The starting design was an antibody Fv modelled against the large ribosomal subunit protein eL22 of Schizosaccharomyces pombe, sitting mainly on the target's loops and helices.

Target: MVKKNTKVSNKYIIDATAAVNDKIFDVAAFEKYLIDRIKVDGKTGNLGSSVVVSREGSSKIAVIAHIDFSGRYLKYLTKKFLKKHSLRDWLRVVSTKKGVYELRYYNVVVGNDEEEQ

Starting design: VH: QVQLQESGPGLVKPSQTLSLTCSFSGFSVPPGLISFGWIRQPSGKGLEWLAHIQHNGDKYYNPSLKSRLTISKDTSKNQVSLKITSVTAADTAVYFCAHIGEMTGTFYYWGQGTLVTVSS VL: DIQMTQSTSSLSASVGDRVTITCRASQSIGKYLNWYQQKPGKAVKLLIYYTNNLESGVPSRFSGSGSGTDYTLTISSLQQEDFATYFCQQAYSLPLTFGQGTKLEIK

Predicted complex (target, then binder):
């Protein structure tokens, strides 16, 4: 039997604390971007109750998916937002643990700034 | 600590070009990530946004001054500049430079301001 | 252009008073509303951004609220150093625009 929390409890966190504190990133703008750009059934503007985007404090975004929704997709959208704002040369999206992503500055130069699940 | 200091001519004659420079220091991030704006305040009046330059070089100007404004940033000199052409007495004001959060439209740190008087 | 109106240009108050300064936008601005403090001869200081976020180093007696077109700055217990001019500013759309200011004076 599939438990409801395995399907309904896909919670993702994007932690932008460093960039928000440095005044180069705004979680309200990012929240709106995610609400506008996340596709449900192939359509933007179709979140309903299936995907809930909210702020956690002043520097984090939570995405709660009640449908099949991958962390890879969220990471992709986050990178796209950074590119839109010309921040991709400065910030990378790092998985710190399952379902938690952090925006980090590139001052740590390693070959492991790739996408994570 | 963040510091911004405006420098200007003090007195400018009508029809001339007003040139302003802002020297900045003390930011915790590289100058290439920092966005700046210019705001002015005529004597006894409110604040008017003039222009800002985003970290990527994109520039935005107050349409009320039409094309009289030019903003630039020189990260190698830690400077931001504003030029205003064809000045009149209406351009007499205290001019401020400020760090703007480009996503928030918020002016986080301001200079002390420099008075510019347009007079014959 | 979005016009920002601070209907009170001057407000008299005493140390210890609770003071509220209002700001109205000509259209909804989605909580993109900032508050600044200006004292003569000093740099303008950000107090609050995005309606209710207190800037680092700003005393907790300052707070902001509002939505839509109507926004307020509150000083819960006025201190001697709070006598200044206060400006609101919308950050919803260009051109960025400021209110005309509310001067807070000693009664």
């Amino acid at each position: 039997m599939v438990k409801k929390n395995t399907k309904v409890s896909n919670k993702y966190i994007i932690d932008a604390t460093a960039a928000v504190n440095d005044k180069i990133f705004d979680v309200a703008a990012f929240e709106k971007y995610l609400i506008d750009r996340i596709k449900v059934d192939g359509k933007t503007g179709n979140l309903g109750s299936s995907v809930v985007v909210s702020r956690e404090g002043s520097s984090k975004i939570a995405v709660i998916a009640h449908i099949d929704f991958s962390g890879r997709y969220l990471k992709y959208l986050t990178k796209k937002f950074l590119k839109k704002h010309s921040l991709r040369d400065w910030l990378r999206v790092v998985s710190t643990k399952k379902g938690v992503y952090e925006l980090r500055y590139y001052n740590v130069v390693v070959g492991n700034d790739e996408e994570e699940q | 600590q963040v510091q911004l200091q405006e420098s200007g001519p003090g007195l400018v004659k009508p029809s001339q070009t007003l040139s302003l420079t802002c020297s900045f220091s003390g930011f915790s991030v590289p100058p290439g990530l920092i966005s700046f704006g210019w705001i002015r305040q005529p004597s006894g009046k409110g604040l008017e946004w003039l222009a800002h330059i985003q970290h990527n070089g994109d520039k935005y100007y107050n349409p009320s001054l039409k094309s009289r404004l030019t903003i630039s940033k020189d990260t190698s000199k830690n400077q931001v500049s504003l030029k205003i052409t064809s000045v009149t007495a209406a351009d007499t004001a205290v001019y401020f430079c400020a760090h703007i959060g480009e996503m928030t439209g918020t002016f986080y740190y301001w200079g002390q301001g420099t008075l510019v008087t347009v007079s014959s | 252009d979005i016009q920002m109106t601070q209907s009170t240009s001057s407000l008299s108050a005493s140390v210890g008073d609770r003071v509220t300064i209002t700001c109205r936008a000509s259209q909804s601005i989605g909580k993109y509303l900032n508050w600044y403090q200006q004292k003569p001869g000093k740099a303008v200081k950000l107090l609050i951004y995005y309606t209710n976020n207190l800037e680092s180093g700003v005393p907790s007696r300052f707070s902001g609220s509002g939505s839509g077109t109507d926004y307020t700055l509150t000083i819960s217990s006025l201190q001697q150093e709070d006598f200044a001019t206060y400006f609101c500013q919308q950050a919803y759309s260009l051109p960025l625009t400021f209110g005309q200011g509310t001067k807070l004076e000693i009664k």

Residues are numbered sequentially along each chain, not by an antibody scheme. All structures, and all gains or losses in binding, were computed rather than measured.

CDR-H1 lay against target Asp22, Ile24, Trp90 and Tyr105, while CDR-H2 hydrogen-bonded to target Ser86. CDR-H3 reached target Phe25 and Phe81, and VL Glu55 formed a salt bridge with target Lys23.

Round 1 tried VH Gly32Trp/Met103Asn/Tyr108Gln. The glycine had grazed target Trp90, the methionine had rested on target Phe25, Asp26, Phe81 and His85, and the tyrosine on target Lys23. The substitutions made predicted binding far weaker. No reliable pose emerged, so contacts could not explain the loss.

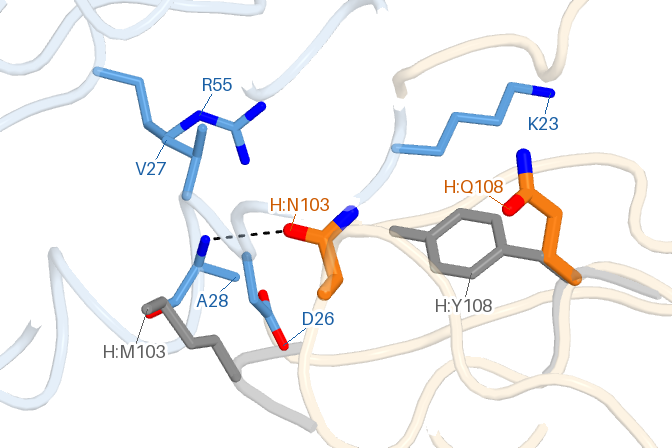
VH Met103Asn/Tyr108Gln near target Lys23 and Asp26, with the old binder laid onto the new pose (old side chains gray, new ones orange, target residues blue). Each close-up shows one of several predicted models, with close polar atoms joined by dashes; only those that persist from model to model count as bonds in the text.

Round 2 introduced VH Val29Ala/Leu33Ile. The valine had touched target Asp22 and Tyr105, and the leucine target Ile24, Trp90 and Tyr105. Interaction was predicted to be favoured, and both substitutions were kept. The alanine's backbone hydrogen-bonded to target Asp22, while the isoleucine traded target Tyr105 for Leu87. Either adjustment may have improved the fit.

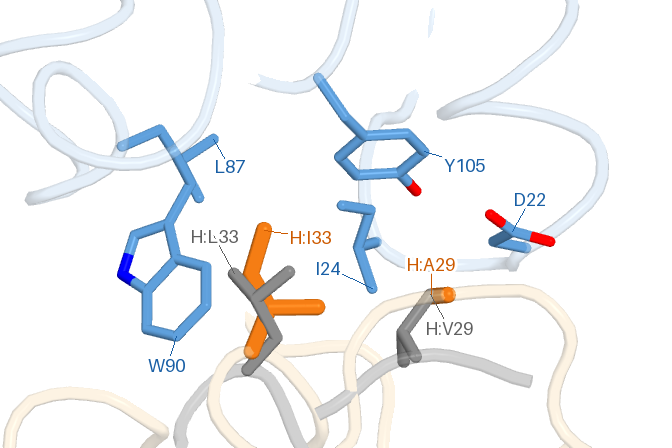
VH Val29Ala/Leu33Ile with target Asp22, Ile24, Leu87, Trp90 and Tyr105.

Round 3 tested VH Ile33Leu/Met103Gln, replacing side chains that lay against target Leu87 and Phe81, respectively. Computed affinity was roughly maintained, and the variant was set aside. Glutamine lost target Ala29 and Phe81 but hydrogen-bonded to the backbone of target Ile24 and Asp26, so polar bonds may have offset lost packing.

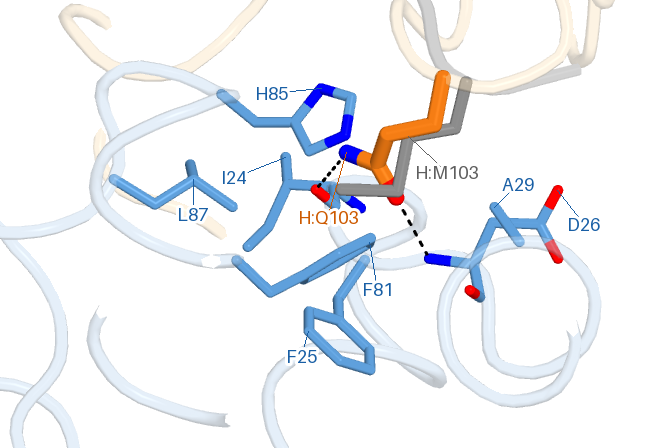
VH Met103Gln with target Ile24, Phe25, Asp26 and Phe81.

Round 4 brought VH Ala29Val/Gly32Ser/Thr104Leu. The alanine had bonded to target Asp22, the glycine had skimmed target Trp90, and the threonine had met target Asp26. This binder was predicted to grip better and became the best design so far. Valine gave up the backbone bond, but serine settled against target Trp90, leucine added target Ala29, and VH Tyr108 hydrogen-bonded to target Asp26. The larger side chains plausibly filled spare room, though none could be credited alone.

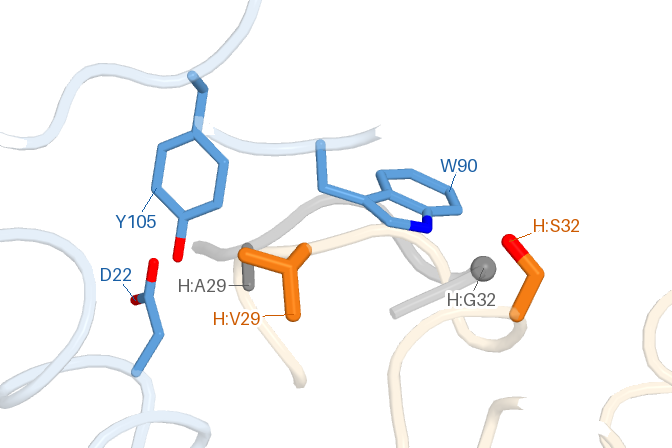
VH Ala29Val/Gly32Ser with target Asp22, Trp90 and Tyr105.

In round 5, VH Val29Leu/Tyr108Trp replaced the valine beside target Asp22 and Tyr105 and the tyrosine spanning target Lys23 and Asp26. The pair weakened modelled binding and was dropped. Leucine reached target Ile24, but tryptophan, lacking a hydroxyl, made no bond to target Asp26. VH His55 and His99 also lost bonds to the target backbone, suggesting that extra bulk disturbed the polar contacts.

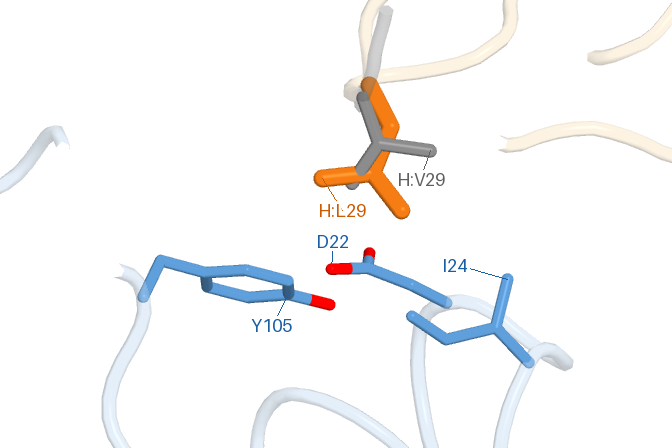
VH Val29Leu with target Asp22, Ile24 and Tyr105.

Round 6 tried VH Val29Ala/Pro31Ala/Leu104Thr. The valine had contacted target Asp22 and Tyr105 and the leucine target Asp26 and Ala29, while the proline had no consistent partner. Interaction was predicted to be strongly disfavoured, and nothing was kept. Threonine lost target Ala29, and VH Asn56 lost its bond to target Ser86. Proline restricts the backbone, so its removal may also have loosened CDR-H1.

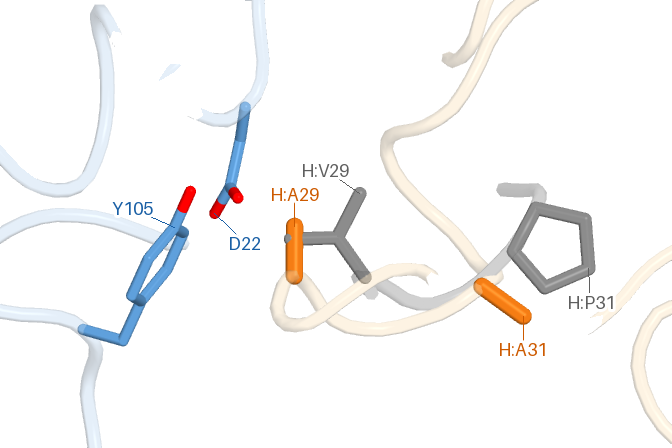
VH Val29Ala/Pro31Ala with target Asp22 and Tyr105.

Round 7 combined VH Ile33Asp/Leu104Tyr with VL Tyr50Ile. The isoleucine had nestled against target Ile24, Leu87 and Trp90, the leucine against target Asp26 and Ala29, and the tyrosine against target Ala28. Predicted affinity decreased sharply, and the variant was discarded. Its placement was uncertain, though putting a charge against a hydrophobic patch was a plausible cost.

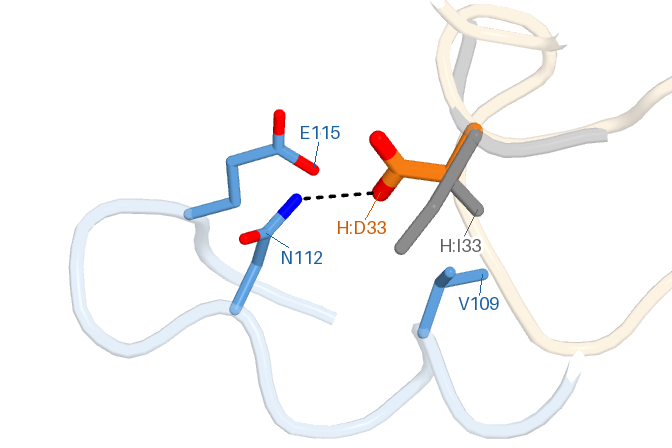
VH Ile33Asp near target Val109, Asn112 and Glu115, with the old binder laid onto the new pose.

Round 8 joined VH Ile33Leu/Met103Gln to VL Asn53Asp. The VH residues had occupied the patches around target Trp90 and Phe81, and the asparagine had hydrogen-bonded to target Arg55. The binder was expected to grip about the same and was not adopted. Aspartate formed a salt bridge with that arginine, and glutamine again bonded to the target backbone, apparently standing in adequately for methionine.

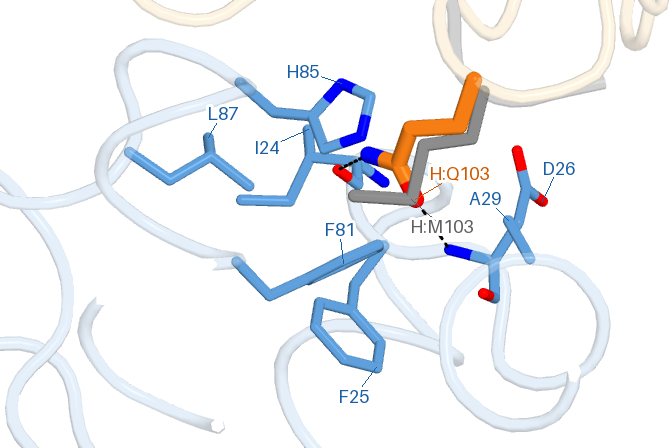
VH Met103Gln with target Ile24, Asp26, Phe81 and His85.

Round 9 tested VH Ile33Leu/Leu104Thr, where the old contacts had included target Leu87 and Ala29, respectively. The substitutions made predicted binding weaker and were dropped. Both contacts disappeared, although threonine hydrogen-bonded to target Asp26. As in round 6, nonpolar reach at VH position 104 seemed more useful than a hydroxyl.

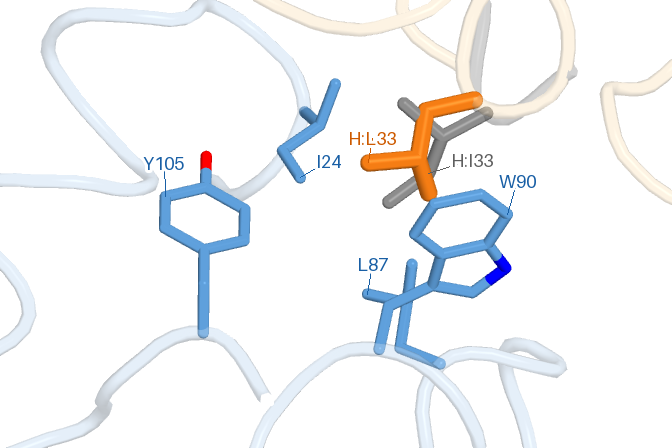
VH Ile33Leu with target Ile24, Leu87, Trp90 and Tyr105.

Round 10 combined VH Tyr109Trp with VL Tyr32Asp/Tyr50Leu. These tyrosines had leaned on target Lys23, Lys32 and Ala28, respectively. Modelled interaction was heavily disfavoured, so the tyrosines stayed. Tryptophan and leucine retained their partners, but aspartate made no lasting contact. An aromatic ring may have suited target Lys32 better than a short acid, though the other substitutions could share the blame.

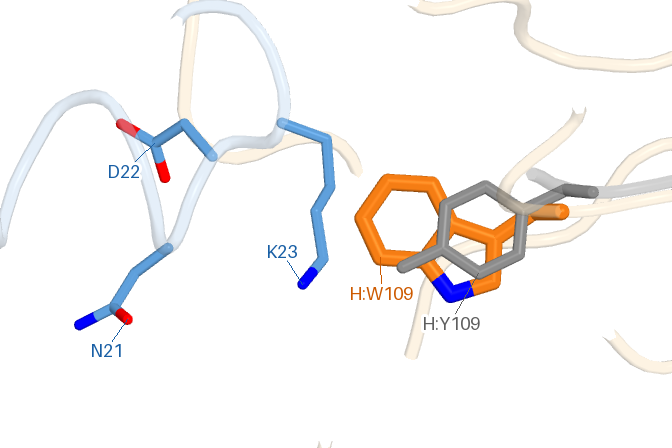
VH Tyr109Trp with target Asn21, Asp22 and Lys23.

Round 11 introduced VH Val29His with VL Asn53Trp/Ser56Tyr. The valine had touched target Asp22 and Tyr105, the asparagine had bonded to target Arg55, and the serine had brushed target Lys23. Computed affinity decreased, and the variant was set aside. Histidine bonded to target Asp22 and tryptophan spread over target Val27, Ala28 and Arg55. However, VH Ser28 lost its bond to target Asp22 and VH Ser32 left target Trp90, perhaps through crowding.

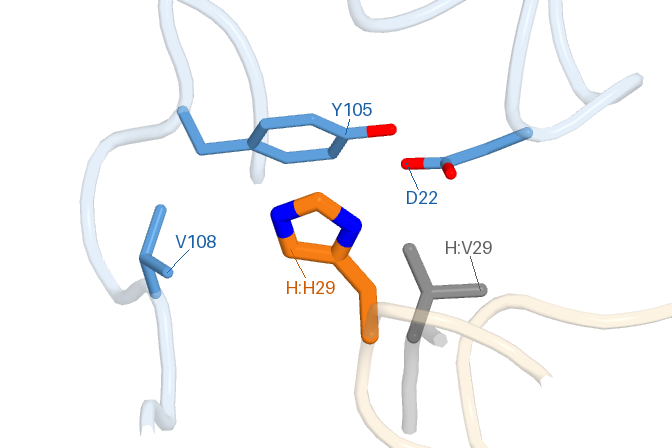
VH Val29His with target Asp22, Tyr105 and Val108.

Round 12 paired VH Ile33Leu with VL Asn53Asp. The isoleucine had contacted target Ile24, Leu87 and Trp90, and the asparagine target Arg55. This binder was predicted to grip slightly better and became the best design so far. Leucine let go of target Leu87, while aspartate formed the salt bridge with target Arg55, a possible source of the small gain.

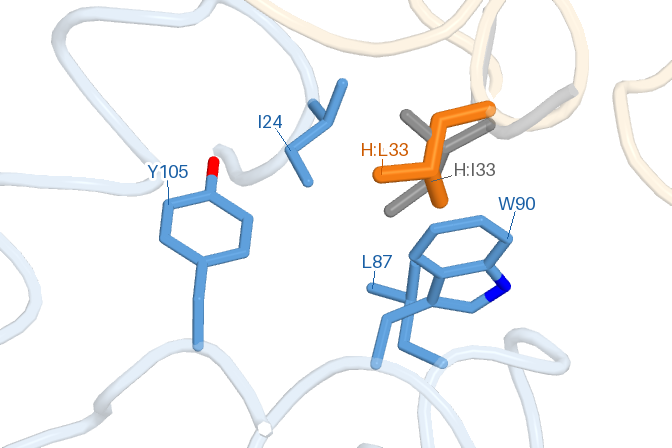
VH Ile33Leu beside target Ile24, Leu87 and Trp90.

Round 13 tried VH Leu33Ile with VL Glu55Asp. The leucine had rested on target Ile24 and Trp90, and the glutamate had paired with target Lys23. Predicted binding was little different, and neither substitution was kept. Isoleucine regained target Leu87 and the shorter acid preserved the salt bridge, suggesting that both positions tolerated close relatives.

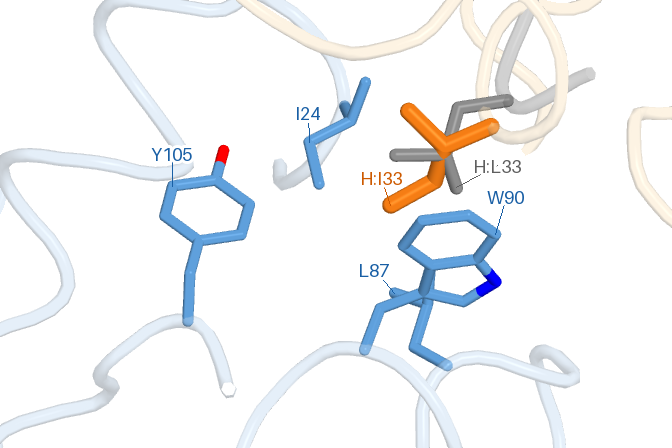
VH Leu33Ile with target Ile24, Leu87 and Trp90.

Round 14 combined VH Val29Asn/Met103Ile with VL Ser56Thr. The valine had met target Asp22 and Tyr105, the methionine had spanned target Phe25, Asp26, Ala29, Phe81 and His85, and the serine had scarcely reached target Lys23. Interaction was predicted to be strongly disfavoured, and the variant was discarded. Asparagine hydrogen-bonded to target Tyr105, but isoleucine lost target Phe25 and Ala29. A shorter, branched side chain may have fitted poorly where flexible methionine and glutamine had both served, although its effect was not isolated.

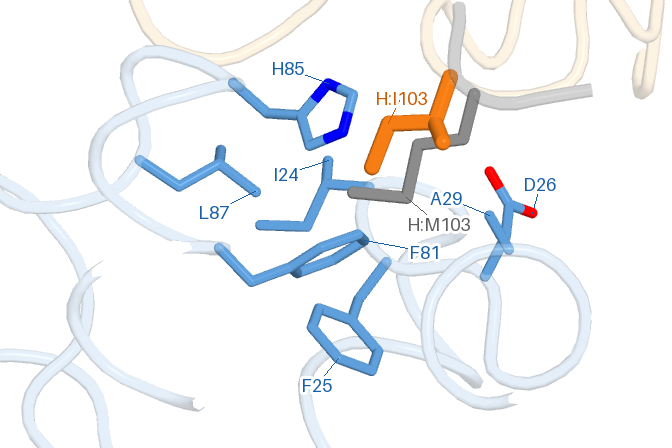
VH Met103Ile with target Phe25, Ala29, Phe81 and His85.

The best design overall came from round 12 and differed from the start by VH Gly32Ser/Thr104Leu and VL Asn53Asp. Its predicted binding was far better than the starting design's, and its interface was modelled with confidence.

Final design: VH: QVQLQESGPGLVKPSQTLSLTCSFSGFSVPPSLISFGWIRQPSGKGLEWLAHIQHNGDKYYNPSLKSRLTISKDTSKNQVSLKITSVTAADTAVYFCAHIGEMLGTFYYWGQGTLVTVSS VL: DIQMTQSTSSLSASVGDRVTITCRASQSIGKYLNWYQQKPGKAVKLLIYYTNDLESGVPSRFSGSGSGTDYTLTISSLQQEDFATYFCQQAYSLPLTFGQGTKLEIK

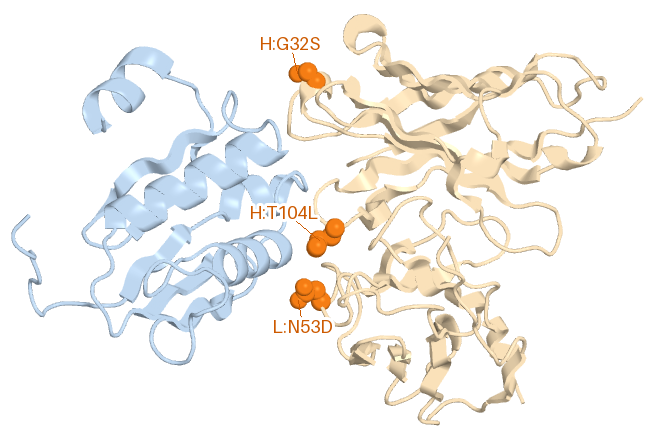
The final complex, with the target pale blue, the binder pale orange and side chains that differ from the start as orange spheres.

The predictions favoured hydrophobic packing bordered by polar partners. The patch around target Ile24 and Trp90 suited leucine or isoleucine at VH 33, flanked by serine at VH 32 and a small nonpolar residue at VH 29. The surface around target Phe25, Ala29 and Phe81 suited flexible methionine or glutamine at VH 103 and leucine at VH 104. Around these, the preferred design kept hydrogen bonds from VH Ser28, His55, Asn56, His99 and Tyr108, with acids at VL 53 and 55 facing target Arg55 and Lys23.

Because substitutions came in groups, the warnings were less certain. The predictions went against variants with a charge at VH 33, bulk at VH 29 or 32, or shorter side chains at VH 103 or 104, and against those lacking VH Pro31 or the interface tyrosines.